A phenylalanine on a loop is the landmark of this site on the target, a SnoaL-like domain-containing protein from Pseudomonadota. The site also takes in a helix and a glycine-rich loop, and the binder is a 70-residue minibinder. All structures and binding outcomes here are computed rather than measured.

Target sequence: MPANGDVAELLQLSEESNAALLRGDADRYFALAPLADDFTLMSPFGGKPSRAKQVAEARQSLRQFFKDGTLSVELVQAYSAKDLVVLALIEWVRCAVGGLPAQDWQLRVTLVYRREHFAWRLAHRHADALGPGITLEHAAAIARGEYA

Starting binder: MKKKIIIIYFKNGYIVILIIKDGKVIYYVKKPDGSEDVMEFSEELFDFLSSPLLFYLLKNAGKEEVYDLD

Computed backbone of the complex, before any changes:
């Protein structure tokens, strides 16, 4: 099977599943992005990684937490093997989160998809904020907890 | 048992109230028009969701109050 077809399929699934999530349609998100048993999520703003159980338990809350969102995706690079695809992306998001007014969210994203029993599962998502960068001094201050 | 209340006041008049007790978080958002929504999360799920709130706080320069209750 050509790897290019898998990349195109997974890029489309990533776009459709995350767009559904941003509209509050958690059922469609999980239908298009079934999680691997060992799934991990690293949040764009830090915190402890989440596992598949925490994310699955969130289904009802996710329906309420994200509203009126739109998404466009820029593929930076794909890395593919027979049963593993990694997507490096930029996500351009506008979304109302937590009942707050909509705002723009720009994220650098890495997705890992693994083929299991003839179906792709999302094994990992890592996201952080897309920004112009910070100085070494600013990064050091953040590491010390001095800029909140 | 221990109970923690966090209140976040945003400059646009929105208020978020978090009540954390027994491994659960109750999330209230109060809007300037007087309406409100409520959501419930496990504490682990709230850790997943709280990063968007922090980002919003940083962009909208809010005031925060924290109460630790016995």
């Amino acid at each position: 099977m050509p790897a290019n077809g898998d990349v195109a399929e997974l890029l489309q699934l990533s776009e459709e599943s995350n767009a559904a999530l941003l509209r509050g349609d958690a059922d469609r998100y999980f239908a298009l992005a079934p999680l691997a048993d060992d799934f991990t999520l690293m949040s764009p703003f830090g915190g402890k990684p989440s596992r598949a159980k925490q994310v699955a338990e969130a289904r009802q809350s996710l329906r309420q937490f994200f509203k009126d969102g739109t998404l466009s995706v820029e593929l930076v690079q794909a890395y593919s093997a027979k049963d593993l695809v990694v997507l490096a992306l930029i996500e351009w998001v506008r979304c109302a989160v937590g009942g707050l007014p909509a705002q723009d969210w720009q994220l650098r994203v890495t997705l890992v998809y693994r083929r299991e029993h003839f179906a792709w599962r999302l094994a990992h998502r890592h996201a952080d904020a897309l920004g112009p960068g910070i100085t070494l001094e600013h990064a050091a201050a953040i590491a010390r907890g001095e800029y909140a | 048992m221990k109970k923690k209340i966090i209140i976040i006041y945003f400059k646009n008049g929105y208020i978020v109230i978090l009540i954390i007790k027994d491994g659960k978080v109750i999330y209230y958002v109060k809007k300037p028009d007087g309406s409100e929504d409520v959501m419930e999360f496990s504490e682990e799920l709230f850790d997943f969701l709280s990063s968007p709130l922090l980002f919003y706080l940083l962009k909208n320069a809010g005031k925060e109050e924290v109460y630790d209750l016995d």

The landmark is target F45. At the start, the binder's helix lies against it and the target helix, while the binder's strands cover the target loop G98 to P101. Target residues are always marked as such, and all others are the binder's. Each step modifies the baseline, the best design so far.

Q: Could S51Q/L54K/F55P cost the binder some of its grip on the target?

A: No, the predicted grip tightens. In the helix, Q51 keeps serine's hydrogen bond to target S43, and K54 grazes target F45. P55 stays against target F45 but gives up target W105, while P52 gains target F45. The helix may fit this loop better, though no single substitution can be credited. All three carry forward.

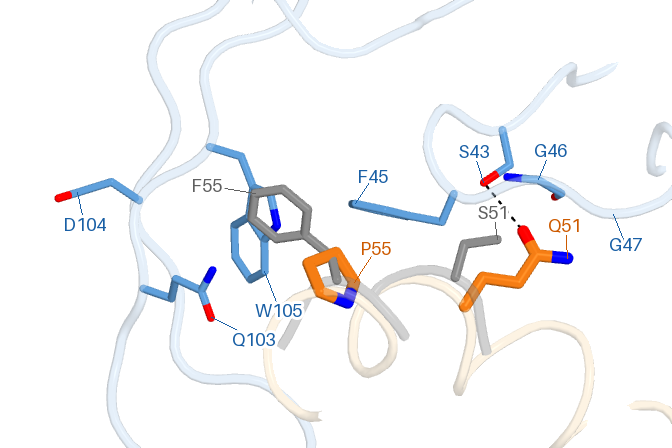
F55P and S51Q near target S43, F45 and W105, with old side chains gray, new ones orange and target residues blue. In every panel, a dashed line is a polar contact in that particular model; the text goes by what most predictions agree on, which may be fewer bonds.

Q: Is D37E favourable or unfavourable for binding?

A: Favourable, as modelled. D37, on the fourth strand, has no steady partner, whereas E37 forms a salt bridge with target K67. The extra methylene probably brings the same charge within reach. E37 joins the baseline.

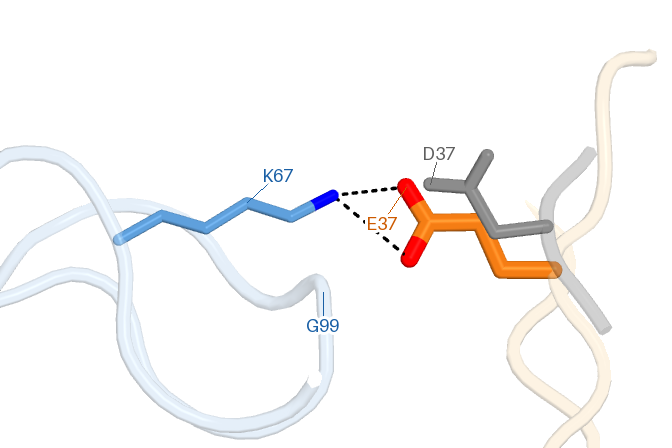
D37E beside target K67 and G99.

Q: In which direction does F10M/M39N/E40L push binding?

A: Downward, by prediction. On the first strand, M10 loses phenylalanine's contact with target L100. On the fourth, M39 rests against target Q64, F65 and G98, but N39 only brushes target Q64. Position 40 stays unengaged. Lost hydrophobic packing is a likely cause, and the baseline stands.

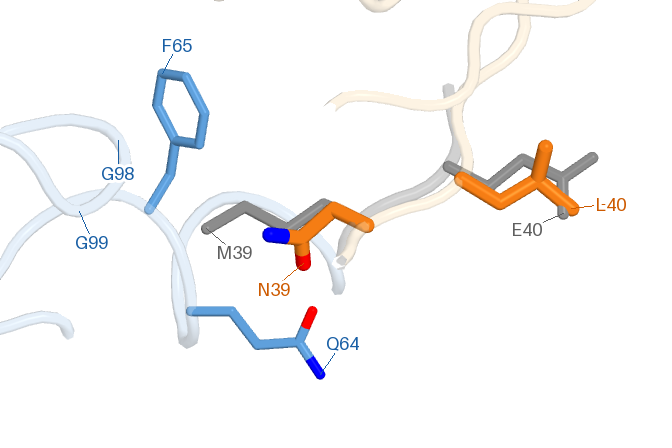
M39N and E40L near target Q64, F65 and G98.

Q: Relative to the baseline, would M39F be expected to raise or lower binding?

A: Lower it, most likely. The ring keeps methionine's partners and adds target S61, but L45, F48 and P52 lose target A58, S50 and F66, respectively. A rigid ring here may unsettle the binder's helix. M39 stays.

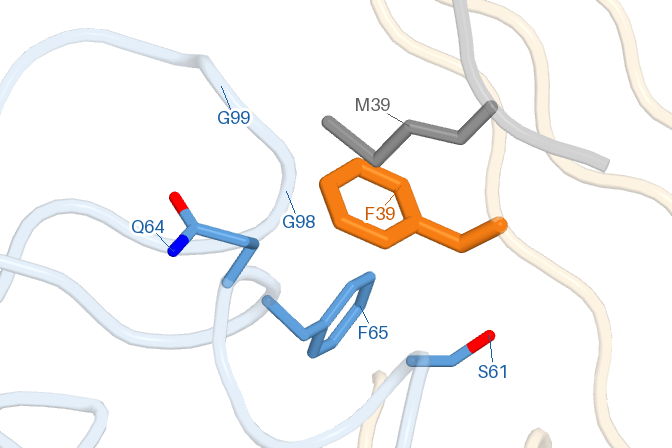
M39F among target S61, Q64, F65 and G98.

Q: Could L18V/L45E/P52F weaken the binder's hold?

A: No, the predicted hold becomes far stronger. In the helix, E45 trades leucine's packing against target A58 for a hydrogen bond to target S61. F52 retains target F66 but leaves target V97 and W105. Position 18, on the second strand, stays off the interface. The new bond or the aromatic pairing may explain the gain, but neither is isolated. All three enter the baseline.

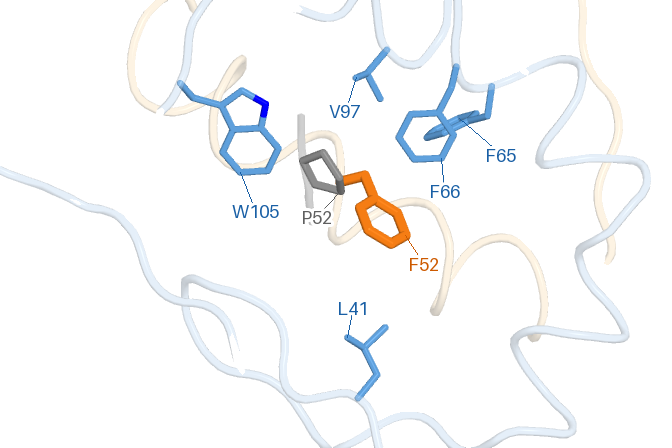
P52F near target F65, F66, V97 and W105.

Q: Does L49Y/K54Y/L58V count as favourable or unfavourable?

A: Unfavourable, in the prediction. Y49 keeps leucine's partners, target L62 and F65, and adds hydrogen bonds along the target helix, but neighbouring F48 loses target S50, V55 and A58. Y54 drops lysine's hydrogen bond to the backbone of target F45, and V58 loses that residue altogether. These losses apparently outweigh the gains, and nothing is kept.

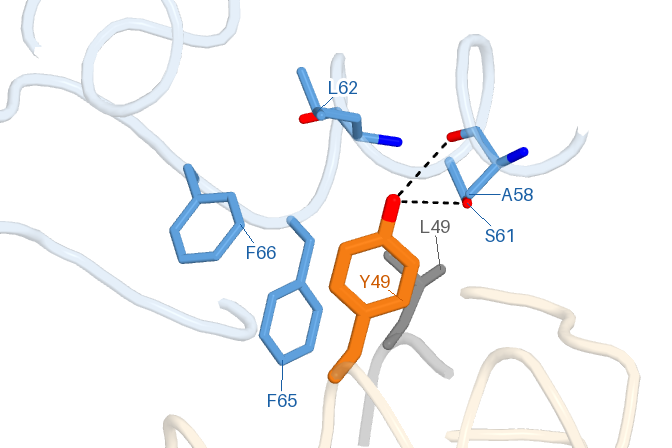
L49Y beside target A58, S61, L62 and F65.

Q: Which way does E40R/F48Y/Y56P move binding?

A: Sharply downward, as computed. Y56 lies against target L100, P101 and Q103, whereas P56 meets target F45 and A129 instead. Y48 loses target A58, and R40 only skims target S61 and Q64. Proline removes the aromatic ring and a backbone hydrogen-bond donor, which may disturb this part of the helix. The baseline holds.

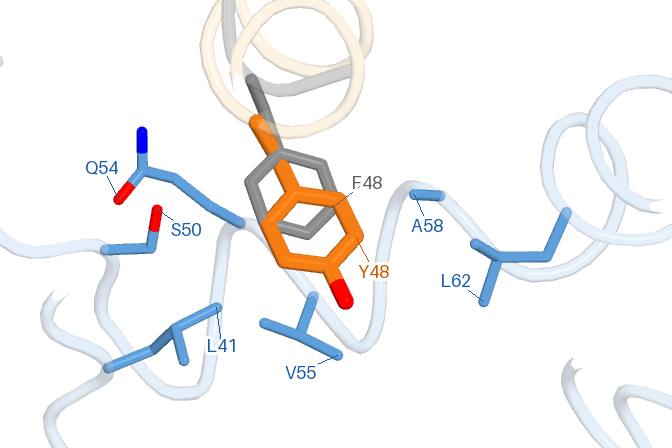
F48Y among target L41, S50, V55 and A58.

Q: Would F10L/E44D/L58Y be expected to raise or lower binding?

A: Neither; it would likely leave binding about the same. L10 still meets target L100, and Y58 still meets target F45, suggesting that both are adequate stand-ins. In the helix, the previously unengaged position 44 now sits near the like charge of target E57, with no evident net cost. The step is not adopted.

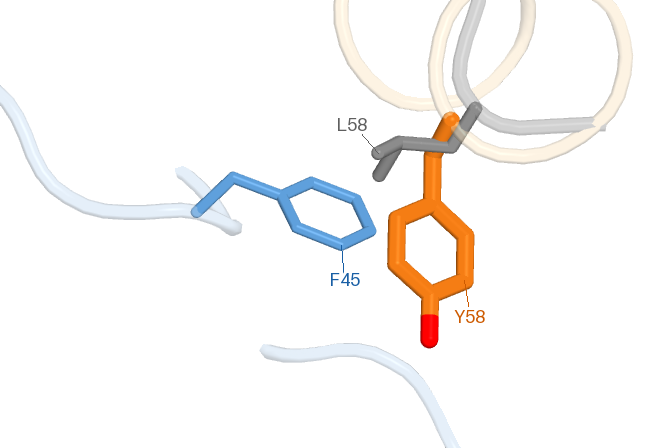
L58Y beside target F45.

Q: Could Y14Q/E40K/F52M cost the binder some grip?

A: Yes, the modelled grip loosens. On the second strand, Q14 keeps target P101 but loses target L100, which V16 also loses. K40 makes only glancing contact. M52 reaches beyond target F66 to target P44, F45, F65 and W105, yet F48 and L49 lose some packing. Touching more residues need not mean a better fit. The baseline remains.

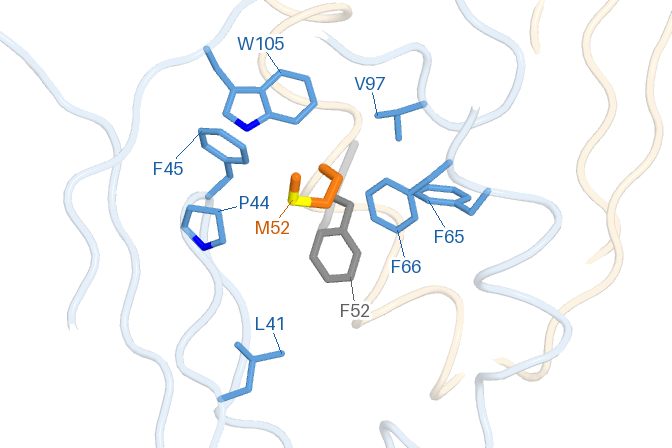
F52M among target P44, F45, F65, F66 and W105.

Q: Is Y14R/V29L/L49M favourable or unfavourable?

A: Strongly unfavourable, by prediction. L29, on the third strand, preserves valine's contact with target G99, and M49 adds target S61 to leucine's partners. Positions 14 and 16 again lose target L100. Uncovering that leucine may hurt, though the contacts hardly explain so large a drop. None is kept.

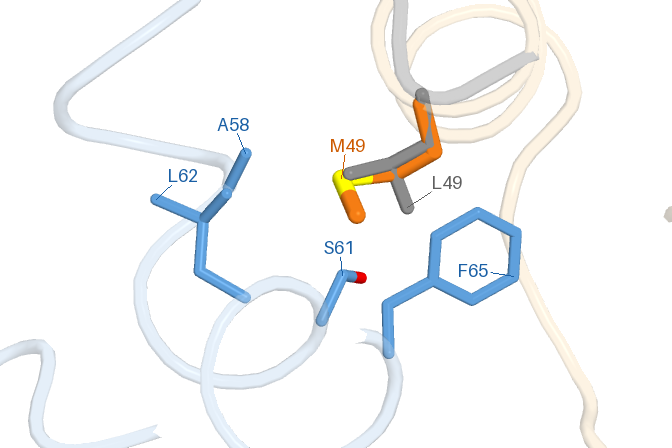
L49M beside target S61, L62 and F65.

Q: In which direction does Y27W/V29P/E44R push binding?

A: Far downward, as modelled. W27 preserves tyrosine's hydrogen bond to the backbone of target G98, P29 still touches target G99, and R44 gains a salt bridge with target E57. Although V16 loses target L100, the contacts explain little. Proline may disrupt the third strand's backbone pairing. The baseline is unchanged.

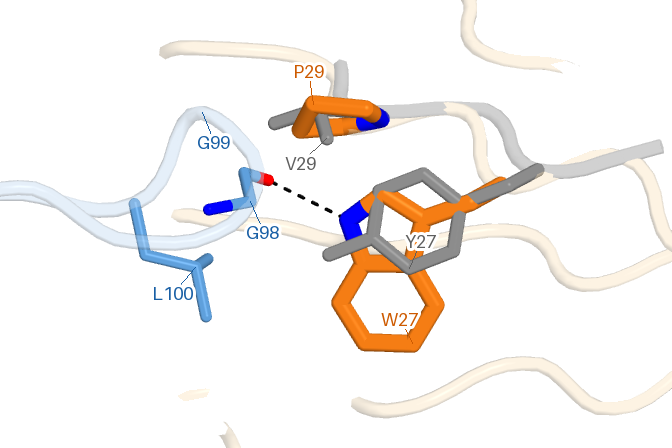
Y27W and V29P beside target G98, G99 and L100.

Q: Compared with the baseline, should F48L/Y56L/L58F raise or lower predicted binding?

A: Lower it, and by a lot. F48 spans target L41, S50, V55 and A58, while L48 reaches only target V55. L56 loses target P101, and F58 loses target F45. Leucine is hydrophobic too, but probably cannot cover the surface that the rings at 48 and 56 do. The step is dropped.

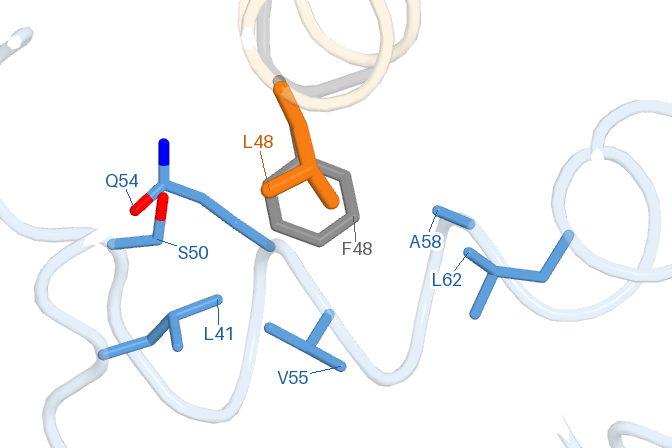
F48L among target L41, S50, V55 and A58.

Q: Could E37D/F52P/K54L loosen the binder's grip?

A: Yes, the predicted grip loosens greatly. D37 loses the salt bridge to target K67. L54 packs against target P44 and F45 without lysine's hydrogen bond. P52 regains target V97 and W105 but offers target F66 no aromatic partner. All three undo adopted substitutions, so each may contribute. The baseline stays.

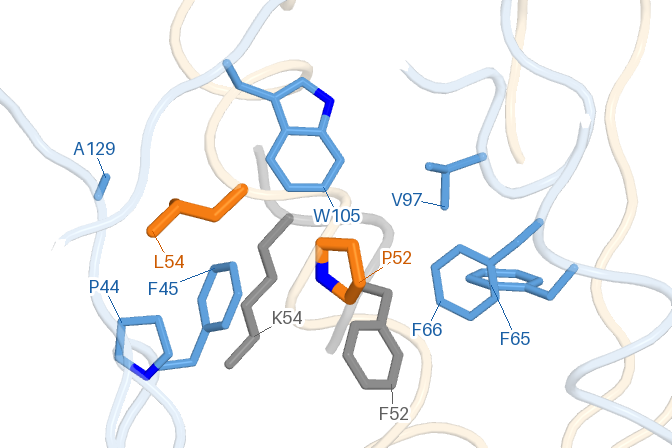
F52P and K54L near target P44, F45, F66 and W105.

Q: Does F10H/L49D/L53F count as favourable or unfavourable?

A: Very unfavourable, as modelled. H10 still touches target L100, but D49 loses target L62 and F65. F53 keeps target F65 and exchanges target V97 for target S61 and F66. The whole binder shifts, and E45 loses its hydrogen bond to target S61. A charge facing a hydrophobic patch is a plausible cause, as is the added bulk at 53. Nothing is adopted.

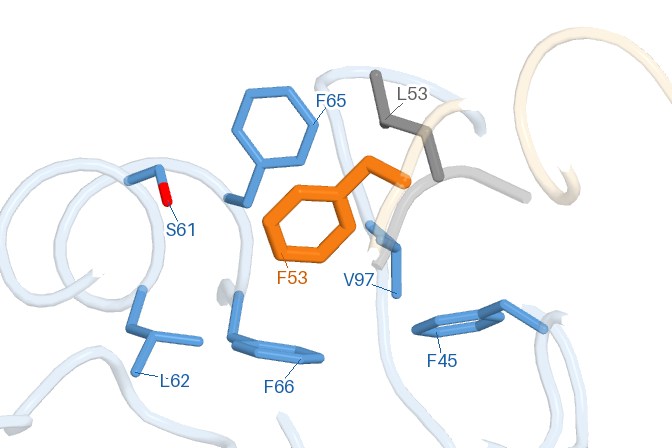
L53F near target S61, F65, F66 and V97, with the old binder laid onto the new pose.

Q: Which way does E37D/F52Y/L58I push binding?

A: Downward, as computed. Y52 and I58 keep their predecessors' contacts with target F66 and F45, respectively, while D37 again falls short of target K67. Since D37E helps on its own, the missing salt bridge is the likeliest cause, though the others may contribute. None carries forward.

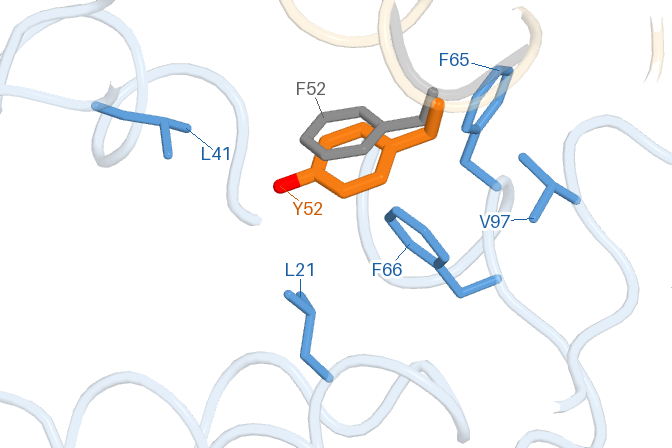
F52Y near target L41, F65 and F66.

Q: Would D47E be expected to raise or lower binding?

A: Neither; it would likely change little. D47, in the helix, has no steady contact, and E47 only grazes target K48. Lengthening an acid seems to offer little when no salt bridge results. D47 stays.

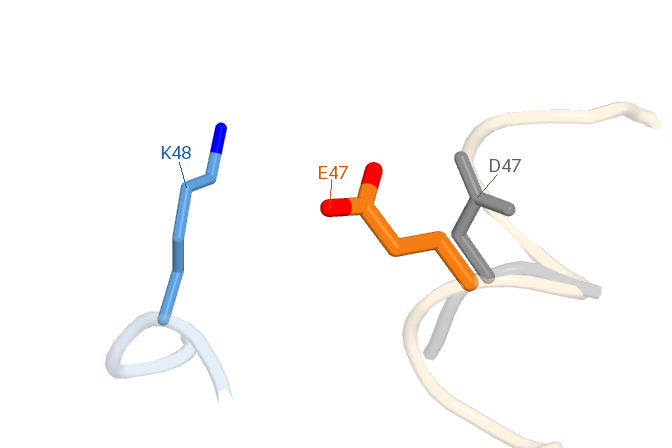
D47E beside target K48.

Q: Could K21Q cost the binder some of its grip?

A: No, the predicted grip stays much as before. Neither lysine nor glutamine at this second-strand position has a steady target contact, which probably explains the indifference. K21 stays.

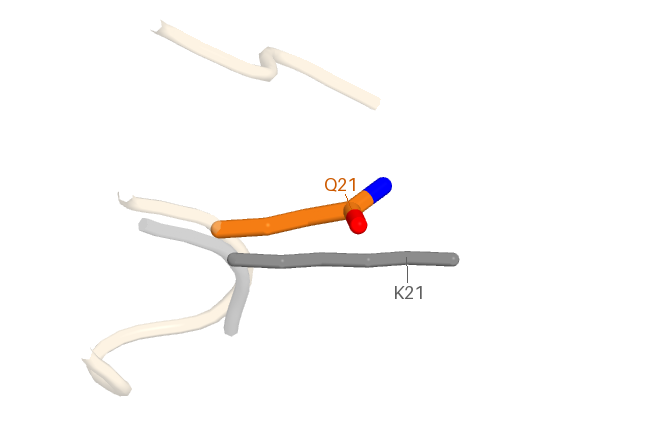
K21Q, with no target residue close enough to be drawn.

The best design overall carries L18V/D37E/L45E/S51Q/P52F/L54K/F55P, from the first, second and fifth steps. It is predicted to bind far better than the starting binder, and its interface is modelled with confidence.

Final binder: MKKKIIIIYFKNGYIVIVIIKDGKVIYYVKKPDGSEEVMEFSEEEFDFLSQFLKPYLLKNAGKEEVYDLD

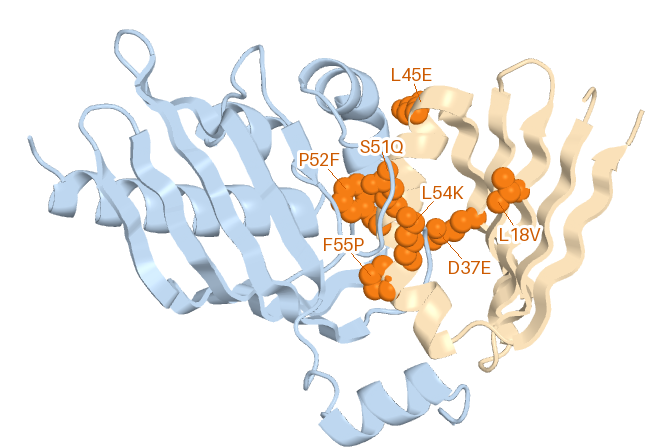
The whole final complex, with the target pale blue, the binder pale orange and side chains that differ from the start as orange spheres.

Against this target, the predictions favour a helix with a closely fitted hydrophobic face: F48 across target L41, V55 and A58, leucines at 49 and 53 against target F65, F52 against target F66, and Y56 over target L100 and P101. On the strands, they favour hydrophobic cover for target L100 from positions 10, 14 and 16, and methionine rather than phenylalanine at 39.

Around this core, they favour polar side chains long enough to reach a partner. Glutamate at 37, paired with target K67, is the clearest case. The hydrogen bonds from E45, Q51 and K54 to target S61, S43 and the target F45 backbone, like most of the packing preferences, are supported only by combined substitutions. The predictions argue against proline at 29 or 56, a charge at 49, and removing the rings at 14, 48, 52 or 56, and against gaining contacts at the price of dislodging F48.